# Shaping a minibinder against FabZ

The target is the 3-hydroxyacyl-[acyl-carrier-protein] dehydratase FabZ from Bacteroidota: MKIKEKGVAPNFDLNKEPVYDVVKVQETLPHRPPFLFVDKVLHLDQERVVGMKNVTMNEPFFVSHFPGAPVMPGVLQIEAMAQVGGILVLNTVDDPENYLT

The starting binder has 81 residues: DKVGFKLRKGNEFLRARAEFDKKTGQLRLIVSKSKPFKEKLLKANPPEAIHAIRLVAKKADDDDDDDDYYFDINDYDDDDH

Predicted structure:
């Protein structure tokens, strides 16, 4: 018998369809490569968003951070969370005039 | 490693963290509303609201939520009060 673990993060499954694919993310946020850090949205409701970024060997920040020991800078992780948070904010706004400029 | 933040202005918060899976190379970015959340400020101009979220991100106090940081959304606009 298994004991349910508290605070266990939900499974991430590559076979699961994303709520936003990469095209939808680009249609939603103004950011663009190389300063767009959200590849997909895995979950989105009125209270929470879960985004995802594949961190690959081709990330431009690995040129200097750090040779031989690739680590995504914390400041760029904060920016990624802010971009995903932008999607949650936009999903909260339900007024058509907020989408027109 | 986990990195996180909260968005906070007055009584409104967003809370965020990042979780990195070394096996898959995937970074999950988890953002949720914390209580209370005031939606009125976020409706005015969605592109500018996204910009404001980026501009005011700050590290949460260390004796608060360990890995969480907050992001002060209301510094985007001049507060009428």
């Amino acid at each position: 018998m298994k004991i349910k673990e508290k605070g266990v993060a939900p499974n991430f499954d590559l076979n699961k369809e994303p709520v936003y694919d990469v095209v939808k993310v680009q249609e939603t946020l103004p950011h663009r490569p190389p300063f767009l850090f959200v590849d997909k949205v895995l979950h989105l409701d009125q209270e929470r968003v879960v985004g995802m970024k594949n961190v690959t060997m081709n990330e431009p920040f690995f040129v200097s951070h750090f040779p031989g020991a690739p680590v995504m800078p914390g400041v760029l992780q904060i920016e990624a969370m802010a971009q995903v948070g932008g999607i949650l904010v936009l999903n909260t706004v339900d007024d058509p005039e907020n989408y027109l400029t | 490693d986990k990195v996180g933040f909260k968005l906070r202005k007055g009584n409104e918060f967003l809370r965020a963290r990042a979780e990195f899976d070394k096996k898959t190379g995937q970074l999950r970015l988890i953002v949720s509303k914390s209580k209370p959340f005031k939606e009125k400020l976020l409706k005015a101009n969605p592109p500018e609201a996204i910009h404001a979220i980026r501009l005011v991100a700050k590290k949460a106090d260390d004796d608060d939520d360990d890995d969480d940081y907050y992001f002060d959304i209301n510094d985007y606009d001049d507060d009428d009060h």

The target site combines a strand (Arg48 to Asn54), a helix (Gly74 to Leu90) and nearby loops. The binder's third strand pairs with the target strand through backbone hydrogen bonds, while binder Leu29 and Val31 rest against the target helix.

All structures and binding effects here are computed and would need experimental confirmation. Each round makes substitutions in the baseline, the best binder so far. Because they come together, explanations involving any single substitution are inferences.

## Round 1

Is binding impaired by aspartate in place of Leu14, valine in place of Ile50 and glutamate in place of Ala57?

Yes, predicted binding is impaired, and the baseline stays. The variant has no reliable pose. Positions 14 and 57 previously grazed target Leu88, Val89 and Ile78, nonpolar neighbours that probably suit acids poorly.

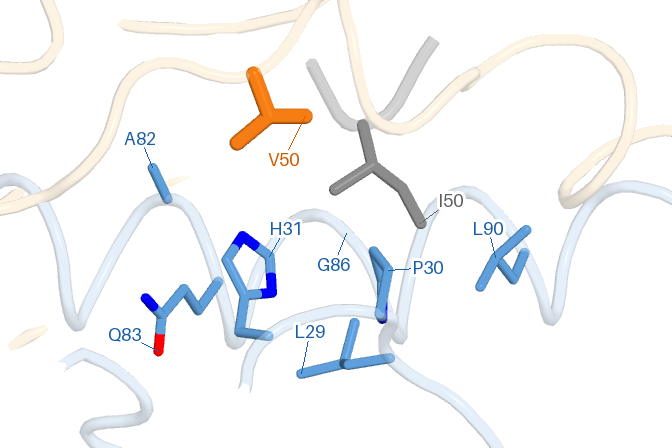
Valine (orange) in place of Ile50 (gray), overlaid on the baseline pose near target His31, Ala82 and Gln83 (blue). In every panel, a dashed line is a polar contact in that particular model; the text goes by what most predictions agree on, which may be fewer bonds.

## Round 2

What is the binding consequence of isoleucine in place of Val3, methionine in place of Leu29 and valine in place of Ile53?

Predicted binding is essentially unaltered, so the baseline stands. In a shifted pose, binder Met29 keeps leucine's contacts and adds target Val38 and Met52, suggesting room for either side chain. Position 53 loses its faint helix contact, and position 3 stays unengaged.

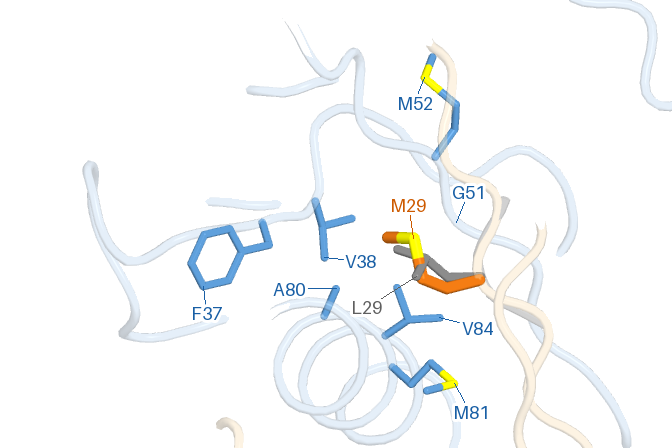
Methionine in place of Leu29, with target Val38, Met52 and Met81.

## Round 3

Should I expect leucine in place of Gln26, asparagine in place of Leu27 and alanine in place of Leu29 to boost binding?

No, expect a steep decline; the baseline remains. No dependable pose emerges. Binder Leu27 lay against target Met72 and Gln77, and binder Leu29 against target Ala80, Met81 and Val84. Polar or shortened replacements plausibly sacrifice that packing.

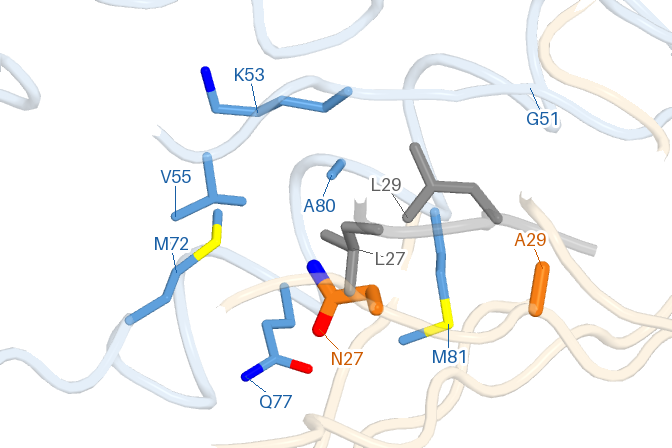
Alanine in place of Leu29 and asparagine in place of Leu27, overlaid on the baseline pose near target Met72 and Met81.

## Round 4

I only have budget for variants that improve binding. Does one with methionine in place of both Val3 and Lys33, and threonine in place of Ile50, qualify?

It qualifies; predicted binding goes up, making this the baseline. The pose shifts, and binder Met3 reaches target Gly74, Gln77 and Ile78. Binder Met33 gives up lysine's hydrogen bonds to target Gln46 and Thr92 but covers target Gly85, Leu88 and Val89, a patch suited to a nonpolar chain. Position 50 still lacks lasting contact.

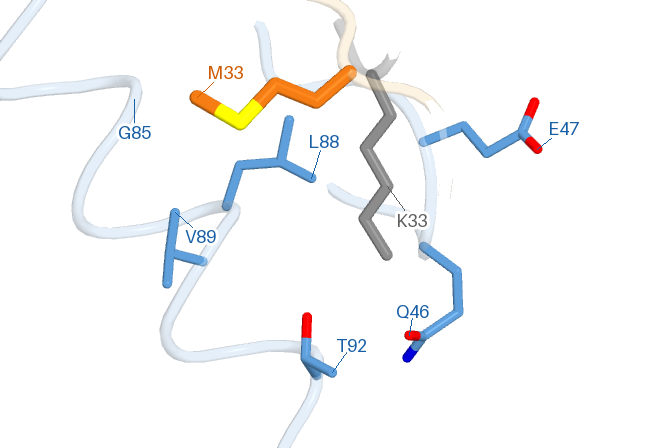
Methionine in place of Lys33, with target Gly85, Leu88 and Val89.

## Round 5

Is binding impaired by isoleucine in place of Gln26, serine in place of Asn45 and leucine in place of Ala57?

Not at all; modelled binding is enhanced, and all three carry forward. As the pose adjusts, binder Leu57 meets target Ile78, Met81 and Ala82, probably filling space that alanine left open. Position 26 still touches target Met52, and position 45 stays off the interface.

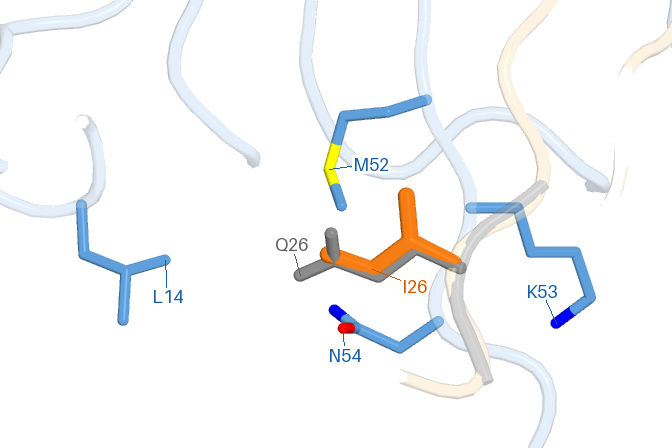
Isoleucine in place of Gln26, with target Leu14 and Met52.

## Round 6

What happens to binding with histidine in place of Phe5, aspartate in place of Glu48 and glycine in place of Leu57?

Predicted binding is reduced, so the baseline holds. Positions 5 and 57 both let go of target Ile78 and Met81, while binder Asp48 only brushes target Pro30. Glycine may also loosen the binder's second helix.

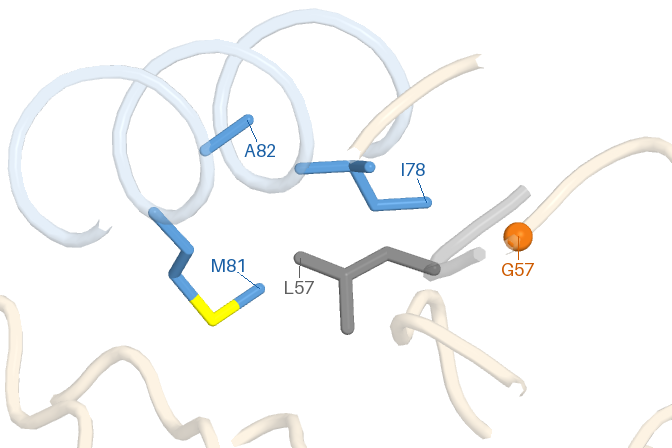
Glycine in place of Leu57, with target Ile78, Met81 and Ala82.

## Round 7

Should I expect a boost from methionine in place of both Phe5 and Val31, and lysine in place of Thr50?

No, expect binding to decline; the baseline is kept. Binder Met5 preserves phenylalanine's contacts, but position 31 loses target Val84. Binder Thr50 had settled against target His31, Ala82 and Gln83, a niche that long, charged lysine seems to fit poorly.

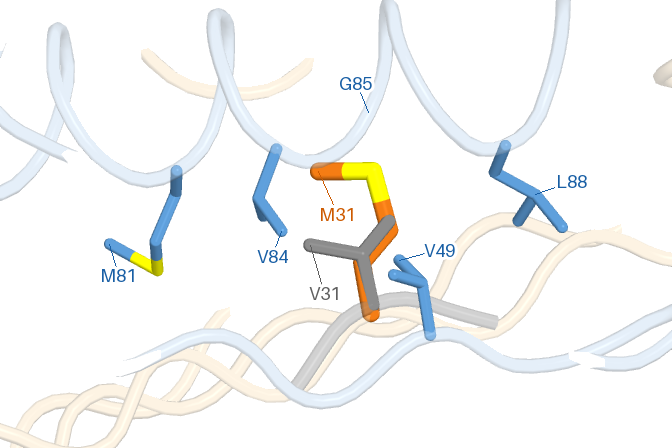
Methionine in place of Val31, with target Met81, Val84 and Gly85.

## Round 8

Does a variant with lysine in place of Met33, arginine in place of Lys38 and valine in place of Glu48 qualify as an improvement?

It doesn't; predicted binding falls sharply, and the baseline stays. The pose shifts, and binder Lys33 regains its hydrogen bonds but leaves target Gly85 and Val89. Binder Arg38 forms a salt bridge with target Glu47, apparently a poor trade for lysine's bond to target Gln46 and packing around target Leu88. Position 48 remains unengaged.

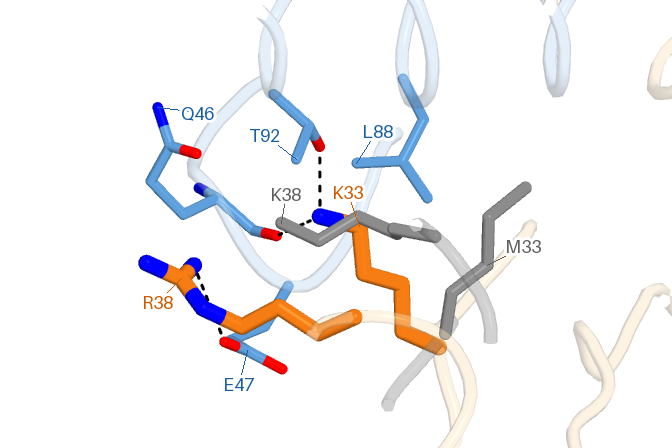
Lysine in place of Met33 and arginine in place of Lys38, with target Gln46, Glu47 and Leu88.

## Round 9

Is binding impaired by glutamine in place of Asp1, tryptophan in place of Ile30 and isoleucine in place of Glu48?

No, predicted binding is roughly preserved, and the baseline is unchanged. Binder Trp30 keeps target Val50 and adds target Ala9 and Pro10, while the other two make little or no contact. Extra contact brings no evident benefit here.

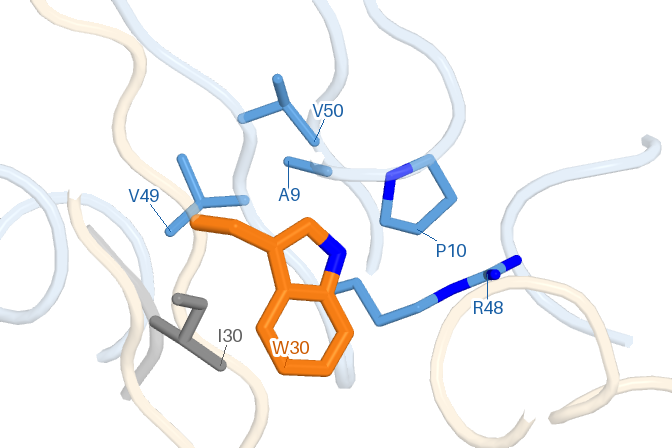
Tryptophan in place of Ile30, with target Ala9, Pro10 and Val50.

## Round 10

How does binding respond to methionine in place of Leu42, leucine in place of Pro46 and tyrosine in place of Asp61?

Computed binding is enhanced, and this becomes the baseline. Where proline had no lasting contact, binder Leu46 nestles against target Leu29, Pro30, Gly86 and Leu90. Binder Tyr61 extends beyond target Ile78 to Gly74 and Val75, so the binder's second helix may now be anchored at both ends. Position 42 moves from target Val89 to Thr92.

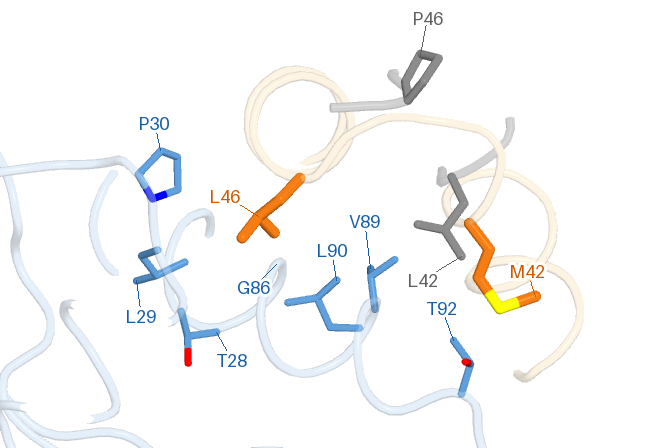
Leucine in place of Pro46 and methionine in place of Leu42, with target Leu29, Pro30 and Thr92.

## Round 11

Should I expect glutamate in place of Gly4, glutamine in place of Ile26 and leucine in place of Met42 to boost binding?

No, expect little change; the baseline stands. Positions 26 and 42 retain target Met52 and Thr92 respectively, suggesting both are tolerant. Position 4 stays clear of the target.

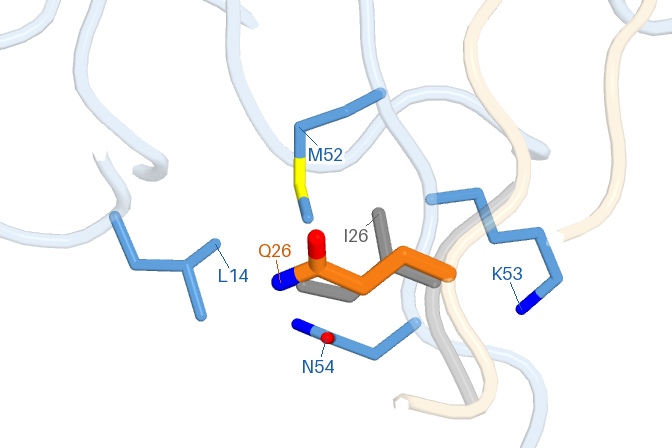
Glutamine in place of Ile26, with target Leu14 and Met52.

## Round 12

Is a variant with leucine in place of Lys38, tyrosine in place of Thr50 and phenylalanine in place of Asp67 worth my budget?

It isn't; predicted binding drops steeply, leaving the baseline as it is. No trustworthy pose is found. Leucine cannot reproduce lysine's hydrogen bonds to the target backbone at Gln46, Leu88 and Asn91, and tyrosine may crowd the niche by target His31. Position 67 had no stable contact to lose.

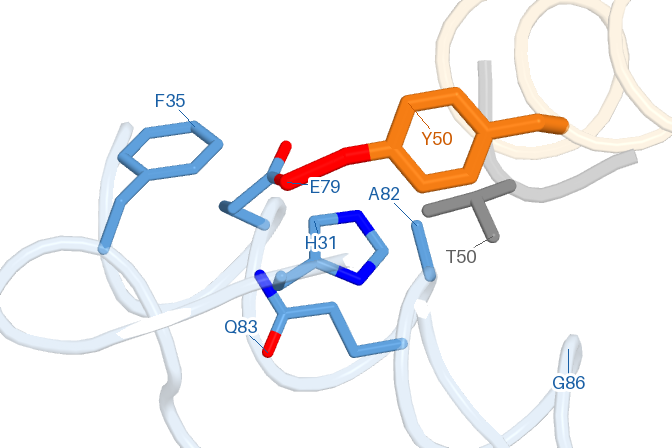
Tyrosine in place of Thr50, with target His31, Ala82 and Gln83.

## Round 13

Is binding impaired by valine in place of both Lys2 and Lys38, and alanine in place of Val31?

Yes, severe impairment is predicted, so the baseline remains. The binder sits differently: its residue 31 bonds to target Gly51 instead of Val49 and leaves the target helix, suggesting that the strand has slipped. Binder Val38 touches target Gly85 and Leu88 without lysine's hydrogen bonds. Position 2 remains uninvolved.

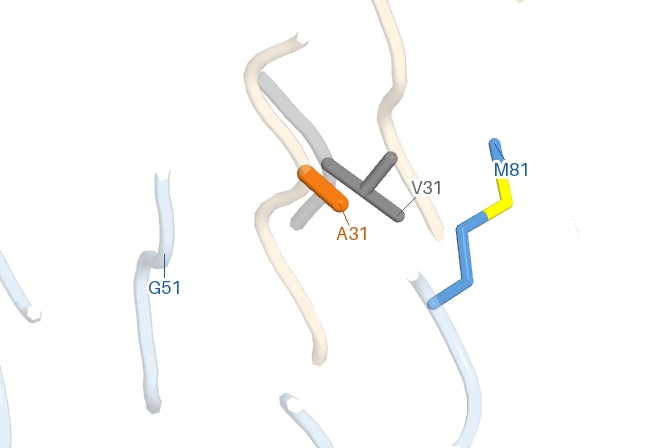
Alanine in place of Val31, with target Gly51 and Met81.

## Round 14

What is the binding consequence of lysine in place of both Leu41 and Leu46, and phenylalanine in place of Leu57?

Modelled binding is greatly reduced, and the baseline holds. Position 41 loses target Val89 and position 46 its whole patch around target Leu29, probably because charge suits neither surface. Binder Phe57 moves from target Ile78 to Met81 and Ala82 as the pose shifts.

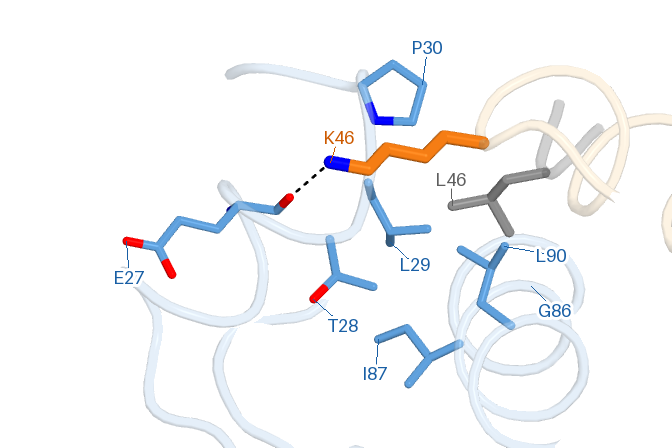
Lysine in place of Leu46, with target Leu29, Pro30 and Leu90.

## Round 15

Should I expect threonine in place of Ile30, isoleucine in place of Ser32 and glutamate in place of His51 to boost binding?

Yes, a boost is predicted, and all three join the baseline. Binder Ile32 takes over packing against target Arg48 as position 30 recedes. Branched isoleucine also favors strands, which may help. Position 51 stays off the target, and the contacts explain the gain only partly.

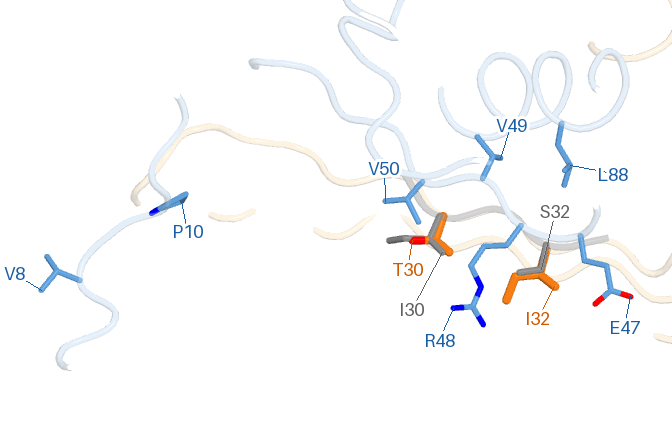
Threonine in place of Ile30 and isoleucine in place of Ser32, with target Arg48 and Val50.

## Round 16

Does a variant with aspartate in place of Glu19, leucine in place of Phe20 and proline in place of Leu46 qualify for my budget?

It doesn't; predicted binding goes down, and the baseline stays. Binder Leu20 retains target Val55, and position 19 remains unengaged. The likeliest cost is at position 46, where proline loses target Leu29, Pro30 and Gly86.

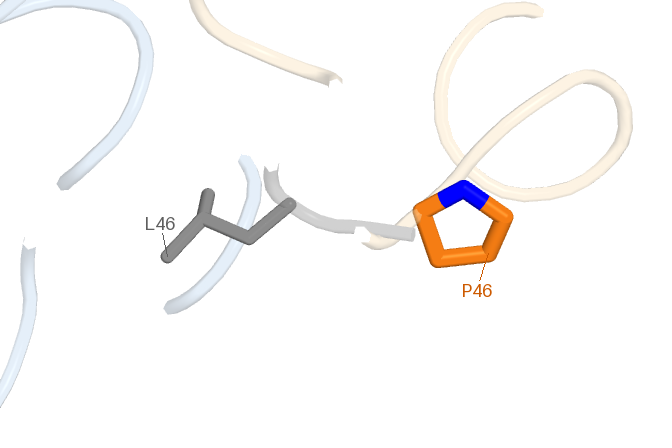
Proline in place of Leu46 in the binder.

## What this target wants from a binder

The best design, from round 15, is predicted to bind far better than the start: DKMGFKLRKGNEFLRARAEFDKKTGILRLTVIMSKPFKEKLMKASLPEATEAIRLVLKKAYDDDDDDDYYFDINDYDDDDH

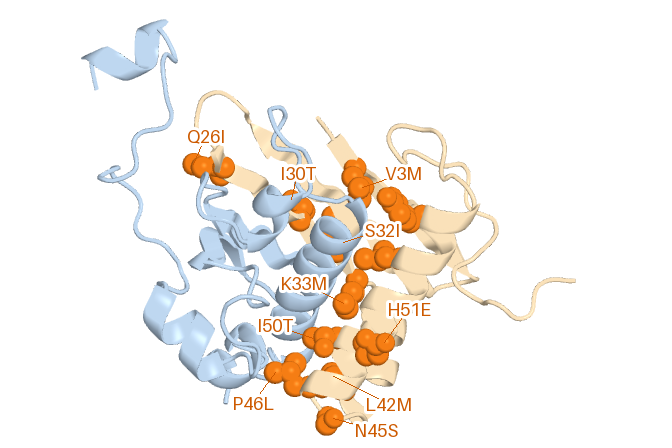
The final complex, with the target pale blue, the binder pale orange and side chains that differ from the start as orange spheres.

The predictions favor a binder strand paired with the target's backbone through positions 25, 27, 29, 31 and 33. Its side chains do best as leucine at 27, leucine or methionine at 29, valine at 31 and methionine at 33, with isoleucine at 32 beside target Arg48.

They also favor covering the target helix with nonpolar and aromatic side chains: binder Met3, Phe5, Leu41, Leu57 and Tyr61, with Leu46 reaching the neighbouring target loop. Polar groups have specific places, with compact binder Thr50 beside target His31 and binder Lys38 bonding to the target backbone. Binder positions 26, 30 and 42 appear more forgiving.

Predicted binding suffers in variants that put charge on the nonpolar patches, shrink binder Leu29, resize Val31 or Leu57, enlarge Thr50, or replace Lys38 or Leu46, though none of these changes is tested alone.